Q: A tyrosine stands out among the leucines and threonines of this site on the Aureimonas phyllosphaerae phage tail assembly chaperone protein (E, or 41 or 14).

The target, possibly a single domain, is: MRIDFTRTLQSINGVPLALEVNEDGTVKTPATLGSVATTAVMAPRVVNGETQAASGPEALRALSLSLRIYEATEPLEITAEDVVYLKERIAEHWTLPIVVGRAWQMLEGA

The starting 72-residue minibinder is: QKKKKKIKKFLKAIMAGEDPEDFEEFESFQDFKDFMLDVAKEFLKQNPDPTDEAAAAFVNKFQEYARKFLSQ

Predicted starting complex, target first:
């Protein structure tokens, strides 16, 4: 699947979402699919309130996928398994339904 | 060049199991995360086919630094 990680997540009304805003109210960090995904994949994993150490295979997966996303300037070819992994990590890390929902739509080809 | 030197310094500290002292220089978590992904890129440049053990060591330390940043 080819996914454009540079796309900005939008509110219900089509307004671009921001992850971080400057003191003057301007956007510092837009909420792109890439920034949302890399934040989630590289965050500490917490299961039932317990931080989980990454296994070697998971660490390699997270590292490789995160760097590919971080460096992408064009739509990136990822596997269906990578899509499932990203959706899982995004839902695990982000609590705002609009962030999770928009990211999932983009990862599904919308 | 200052950034490259800082990246290599952070990587050395991570691989030695040491805590870096410089979290205060990052204005936001996204700035910190982007810098740490640059450190990860340097890790792979120096270790282009890492063992499972080396990758786990780097990523678990990366996540430890992220946890510490988010807790302040």

How does it meet that tyrosine?

A: Its second helix lies against target Y70, while its third reaches target M42 to P44 and A53 to L63. Every structure and outcome here is a computed prediction, not a lab measurement.

Q: Does D52A/V59A reduce the binder's affinity for the target?

A: Yes, predicted affinity falls. Position 52 nearly loses touch with target G56, though the new alanine at 59 still meets target A59 and adds L63. Smaller side chains may fill the interface less well, but neither mutation is isolated.

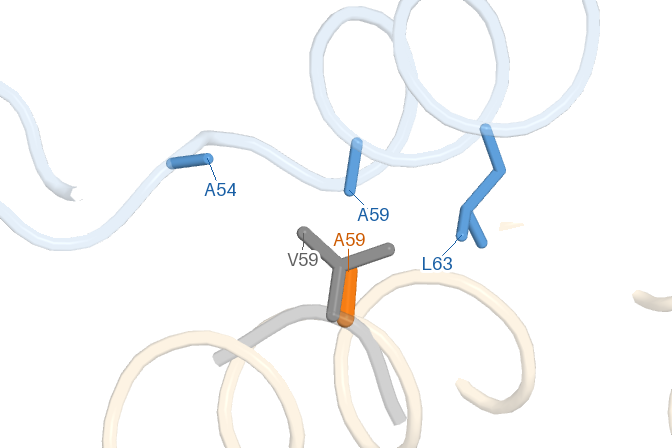
V59A is shown with the old side chain gray, the new one orange, and target A54, A59 and L63 blue. Here and below, any dashes link polar atoms that lie close in one sampled model; the text follows the consensus of the predictions, so the two can differ.

Q: Does the P50D/A56D mutant hold on as well as the starting design?

A: No, it is predicted to hold on far less well. Binder P50's contact with target L60 disappears, and neither aspartate finds a steady partner. Charge probably suits this largely nonpolar patch poorly.

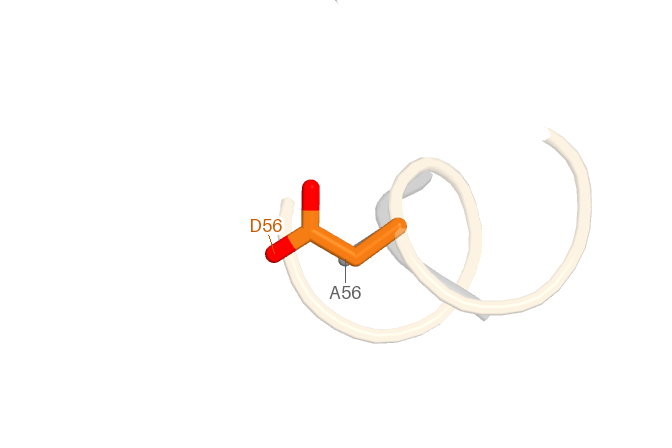
A56D is shown with the old binder laid onto the new pose and no target residue close enough to draw.

Q: Does D52E/Q63H reduce binding?

A: No, predicted binding holds. Binder E52 adds target P57, while H63 keeps glutamine's hydrogen bond to the target A43 backbone and adds one to M42. With no clear gain, the starting design remains the current lead.

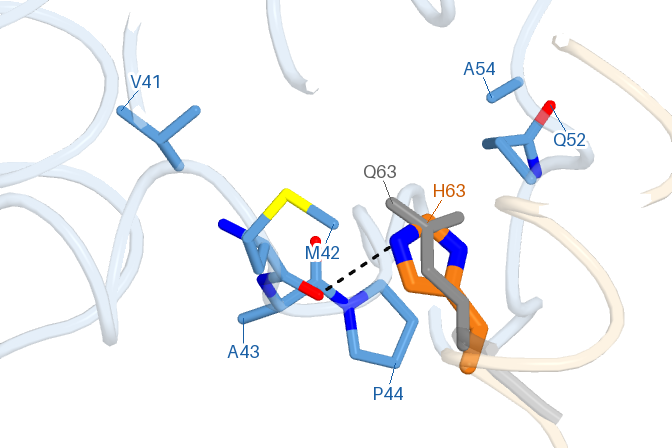
Q63H is shown with target V41, M42, A43 and P44.

Q: Would Q30V/L37M make the complex more or less stable?

A: Less stable, in the prediction. Valine cannot copy binder Q30's side-chain hydrogen bond to target T39, and it touches only L19. Binder M37 keeps leucine's partners, so suspicion falls on Q30V, without proof.

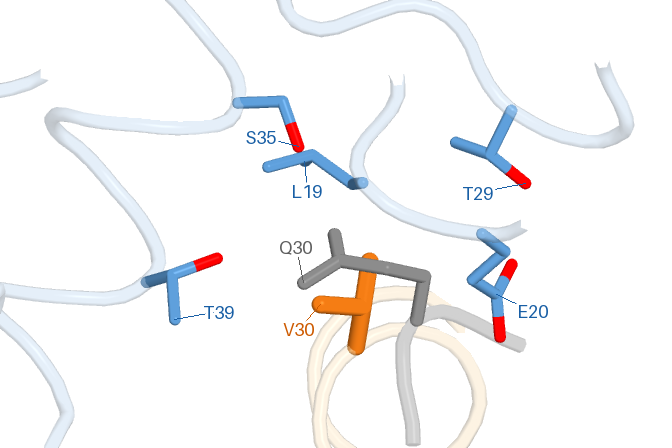
Q30V is shown with target L19, E20, T29 and T39.

Q: Does Q63K reduce affinity?

A: No, computed affinity seems steady. The lysine hydrogen-bonds to the target backbone at V41 and A43, but lies near target R89, whose like charge may cancel any benefit.

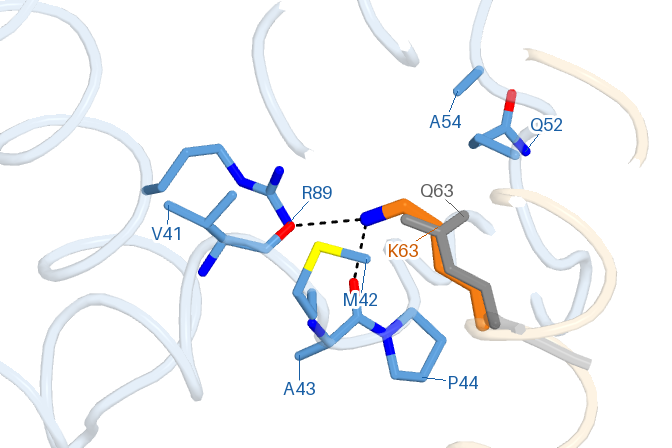
Q63K is shown with target V41, A43, P44 and R89.

Q: Does the A40M/N60H mutant hold on as well as the current lead?

A: No, its modelled grip is weaker. Binder M40 trades target L67 for L63 and S64, while H60 loses asparagine's packing and its hydrogen bond to the target A54 backbone. Either larger side chain could be disturbing the fit.

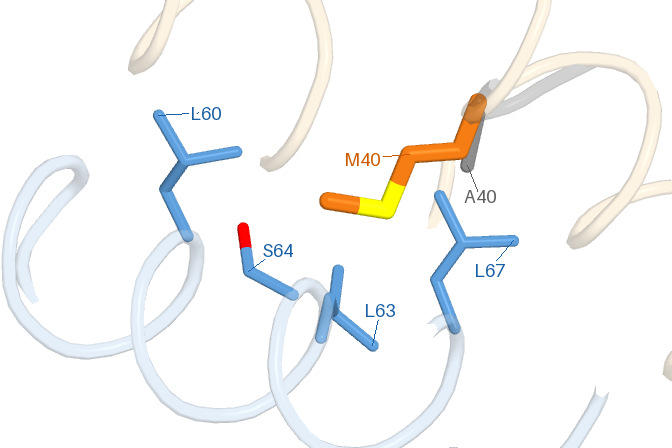
A40M is shown with target L60, L63, S64 and L67.

Q: Does S28R/Q30V reduce binding?

A: Yes, it lowers predicted binding. In the binder's loop, R28 replaces a hydrogen bond to target E20 with a salt bridge, but both bridges to target K28 vanish. Binder V30 hardly reaches the target, again suggesting that glutamine fits better.

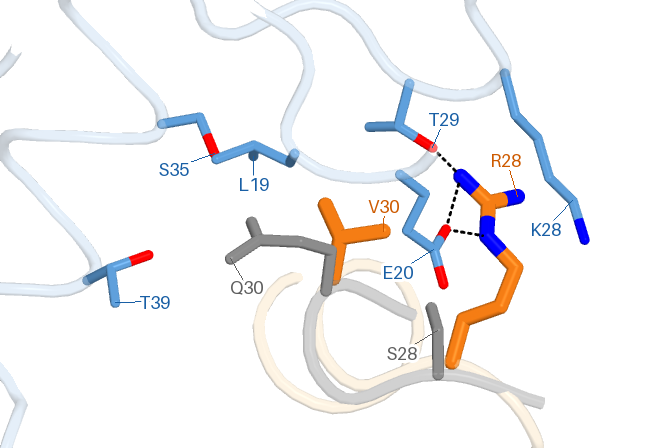
S28R/Q30V is shown with target E20, K28, S35 and T39.

Q: With L44M/A56Q, would the complex be more or less stable?

A: About equally stable, as modelled. Binder M44 adds target L67, and Q56 bonds to the target A54 backbone. Binder L37 and N60 each lose some packing, perhaps offsetting this.

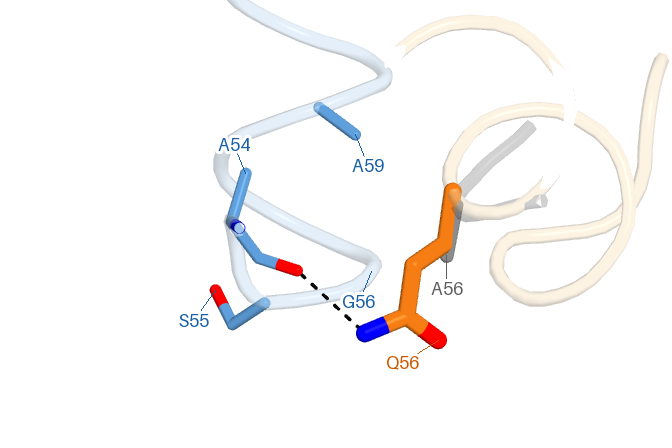
A56Q is shown with target A54, S55, G56 and A59.

Q: Does Q63R reduce affinity?

A: No, predicted affinity rises, and this mutant becomes the current lead. Like lysine, arginine adds a hydrogen bond to the target V41 backbone and sits near R89. It also reaches target R45 and forms a salt bridge with E58. Its longer reach and several hydrogen-bond donors may explain the advantage.

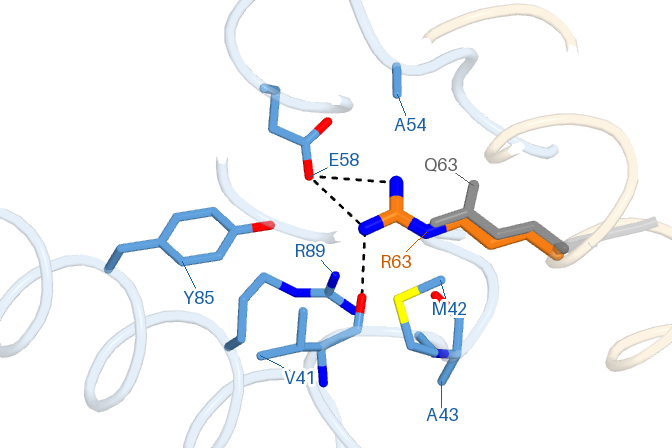
Q63R is shown with target V41, A43, E58 and R89.

Q: With F62Y/K68I added, does the binder hold on as well as before?

A: Yes, and it is predicted to hold on even better, so both mutations join Q63R in the current lead. In the third helix, Y62 rests on target M42 as phenylalanine does, and neither residue at 68 has a steady target partner. Binder R63 gains a bond to the target M42 backbone and loses R45. These contacts do not clearly explain the gain or single out either mutation.

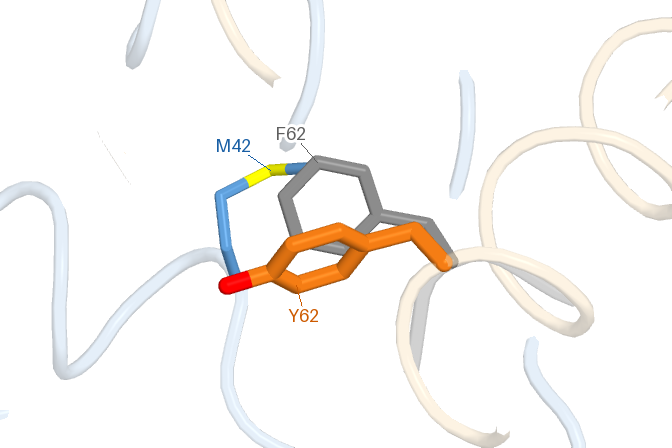
F62Y is shown with target M42.

Q: Does K33H reduce binding?

A: Yes, predicted binding drops sharply. Binder K33, in the second helix, lies against target T38 and T39 and hydrogen-bonds to both. Histidine still reaches both, but backbone hydrogen bonds involving target E20 and Y70 are lost elsewhere. Its rigid ring may shift the helix.

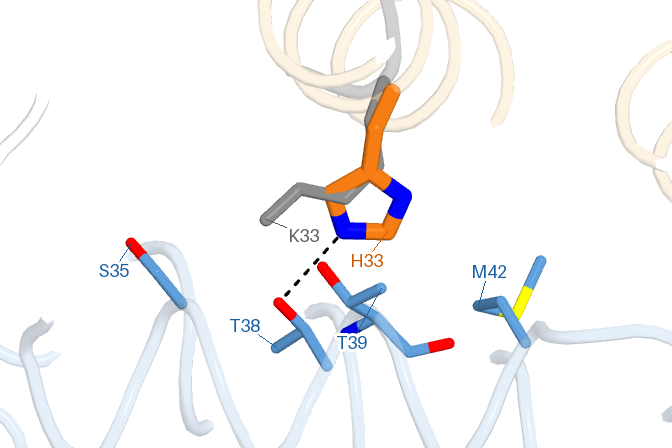
K33H is shown with target S35, T38, T39 and M42.

Q: Would K41Y leave the complex more or less stable?

A: Less stable, by prediction. Tyrosine still touches target E71 but gives up lysine's salt bridge to it and the contact with L67. A positive charge seems useful beside this acidic residue.

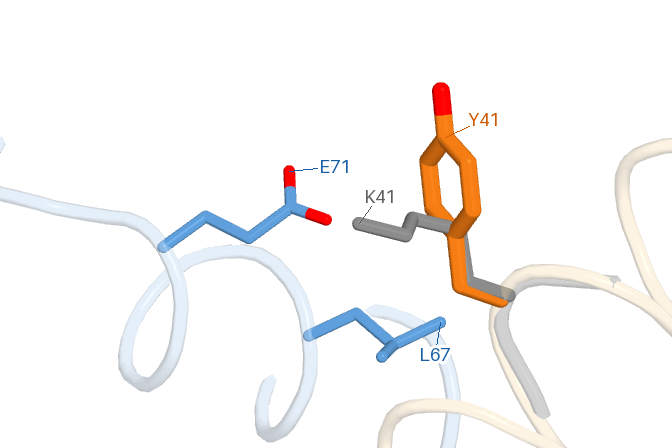
K41Y is shown with target L67 and E71.

Q: Does D52E alone reduce the current lead's affinity?

A: No, expected affinity is about the same. The longer acid keeps target G56 and adds P57, while binder P50 loses target L60. The current lead keeps D52.

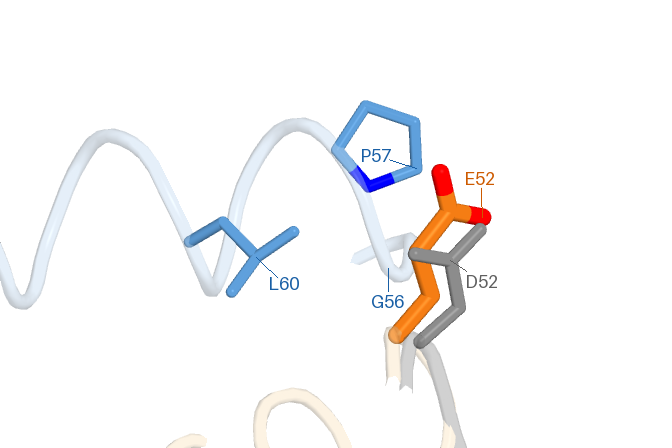
D52E is shown with target G56, P57 and L60.

Q: Does the D34G mutant hold on as well?

A: No, it is predicted to hold on less well. The backbone hydrogen bond with target Y70 survives, but no side chain remains to lean on the tyrosine. Glycine may also loosen the helix.

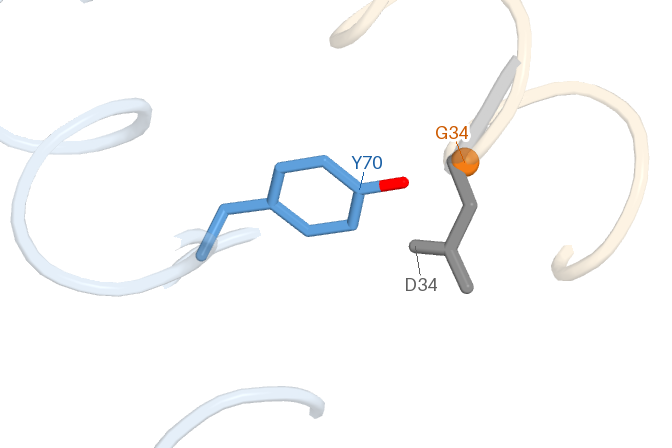
D34G is shown with target Y70.

Q: Does L37E reduce binding?

A: Yes, computed binding falls greatly. Binder L37 nestles among target T38, L67 and Y70. Glutamate keeps only Y70 of these and adds a hydrogen bond to S66, probably too little to repay burying a charge.

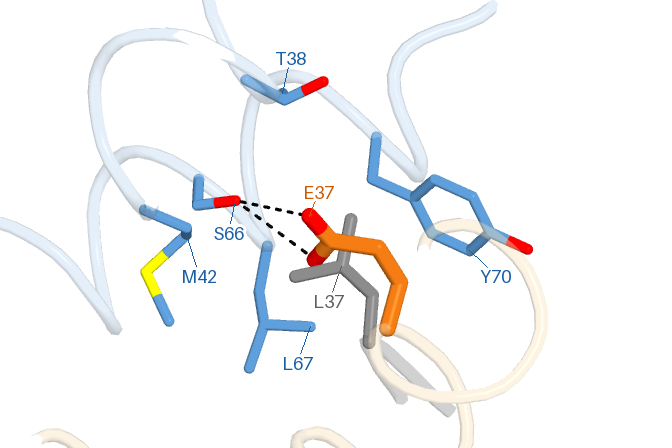
L37E is shown with target T38, S66, L67 and Y70.

Q: If K33N goes in, is the complex more or less stable?

A: The modelled complex is less stable. Asparagine keeps a hydrogen bond to target T39 but loses the one to T38, along with the packing on both. It may simply be too short.

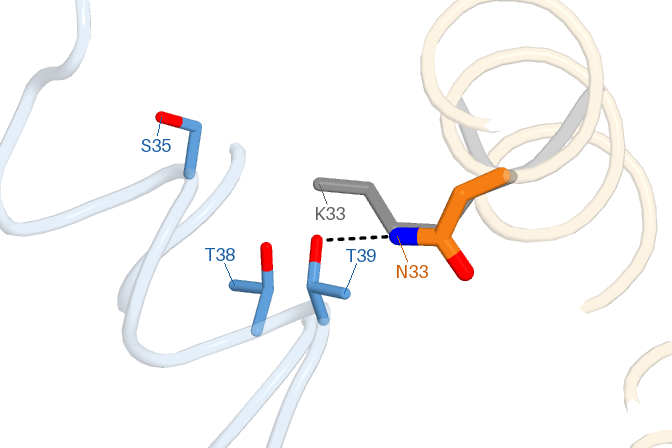
K33N is shown with target S35, T38 and T39.

Q: Does K33Q reduce affinity?

A: Yes, predicted affinity falls steeply. Glutamine only grazes the target threonines that lysine engages, and binder D34 stops packing against target Y70. Since glutamine is longer than asparagine, length alone cannot explain this position. Lysine's reach, flexibility and charged tip may matter together.

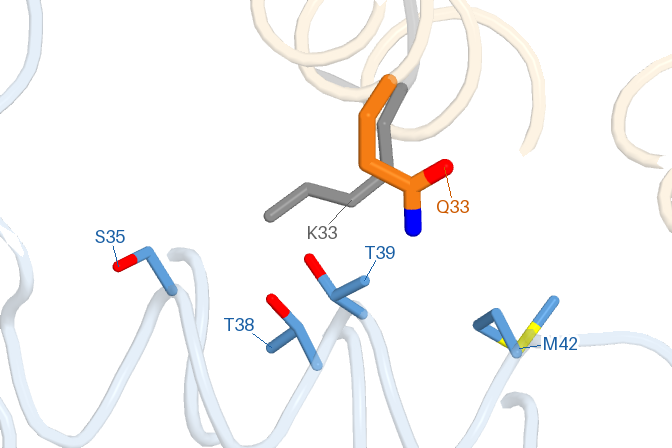
K33Q is shown with target S35, T38, T39 and M42.

Q: Which design is best overall?

A: The F62Y/Q63R/K68I mutant, which has a confidently modelled interface and is predicted to bind far better than the start.

Its sequence is: QKKKKKIKKFLKAIMAGEDPEDFEEFESFQDFKDFMLDVAKEFLKQNPDPTDEAAAAFVNKYREYARIFLSQ

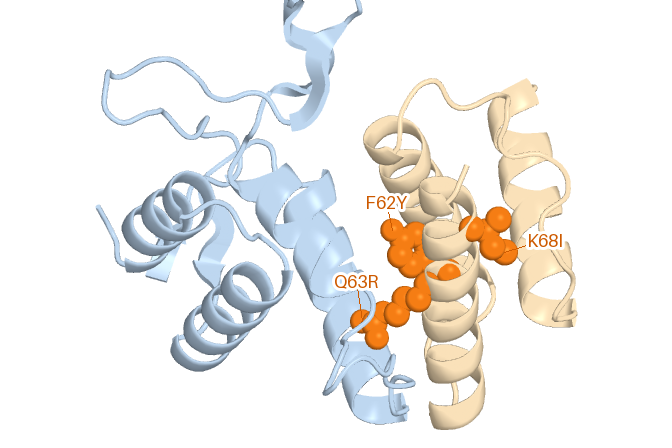
The final complex is shown with the target pale blue, the binder pale orange and the F62Y/Q63R/K68I side chains as orange spheres.

Q: What does this target want from a binder?

A: Along the binder's second helix, the predictions favor lysine at 33 against target T38 and T39, and nonpolar leucine at 37 beside target L67 and Y70. They also favor a side chain such as aspartate at 34 to meet that tyrosine, and a positive charge at 41 for target E71. On the third helix, they favor arginine at 63, donating hydrogen bonds to the target backbone from V41 to A43.

Binder Y62 and I68 are supported only as a pair, and the case for keeping Q30, P50 and N60 also rests on double mutants. Position 52 accepts either acid. The predictions disfavor histidine, asparagine or glutamine at 33, glycine at 34, glutamate at 37, tyrosine at 41, and paired aspartates at 50 and 56.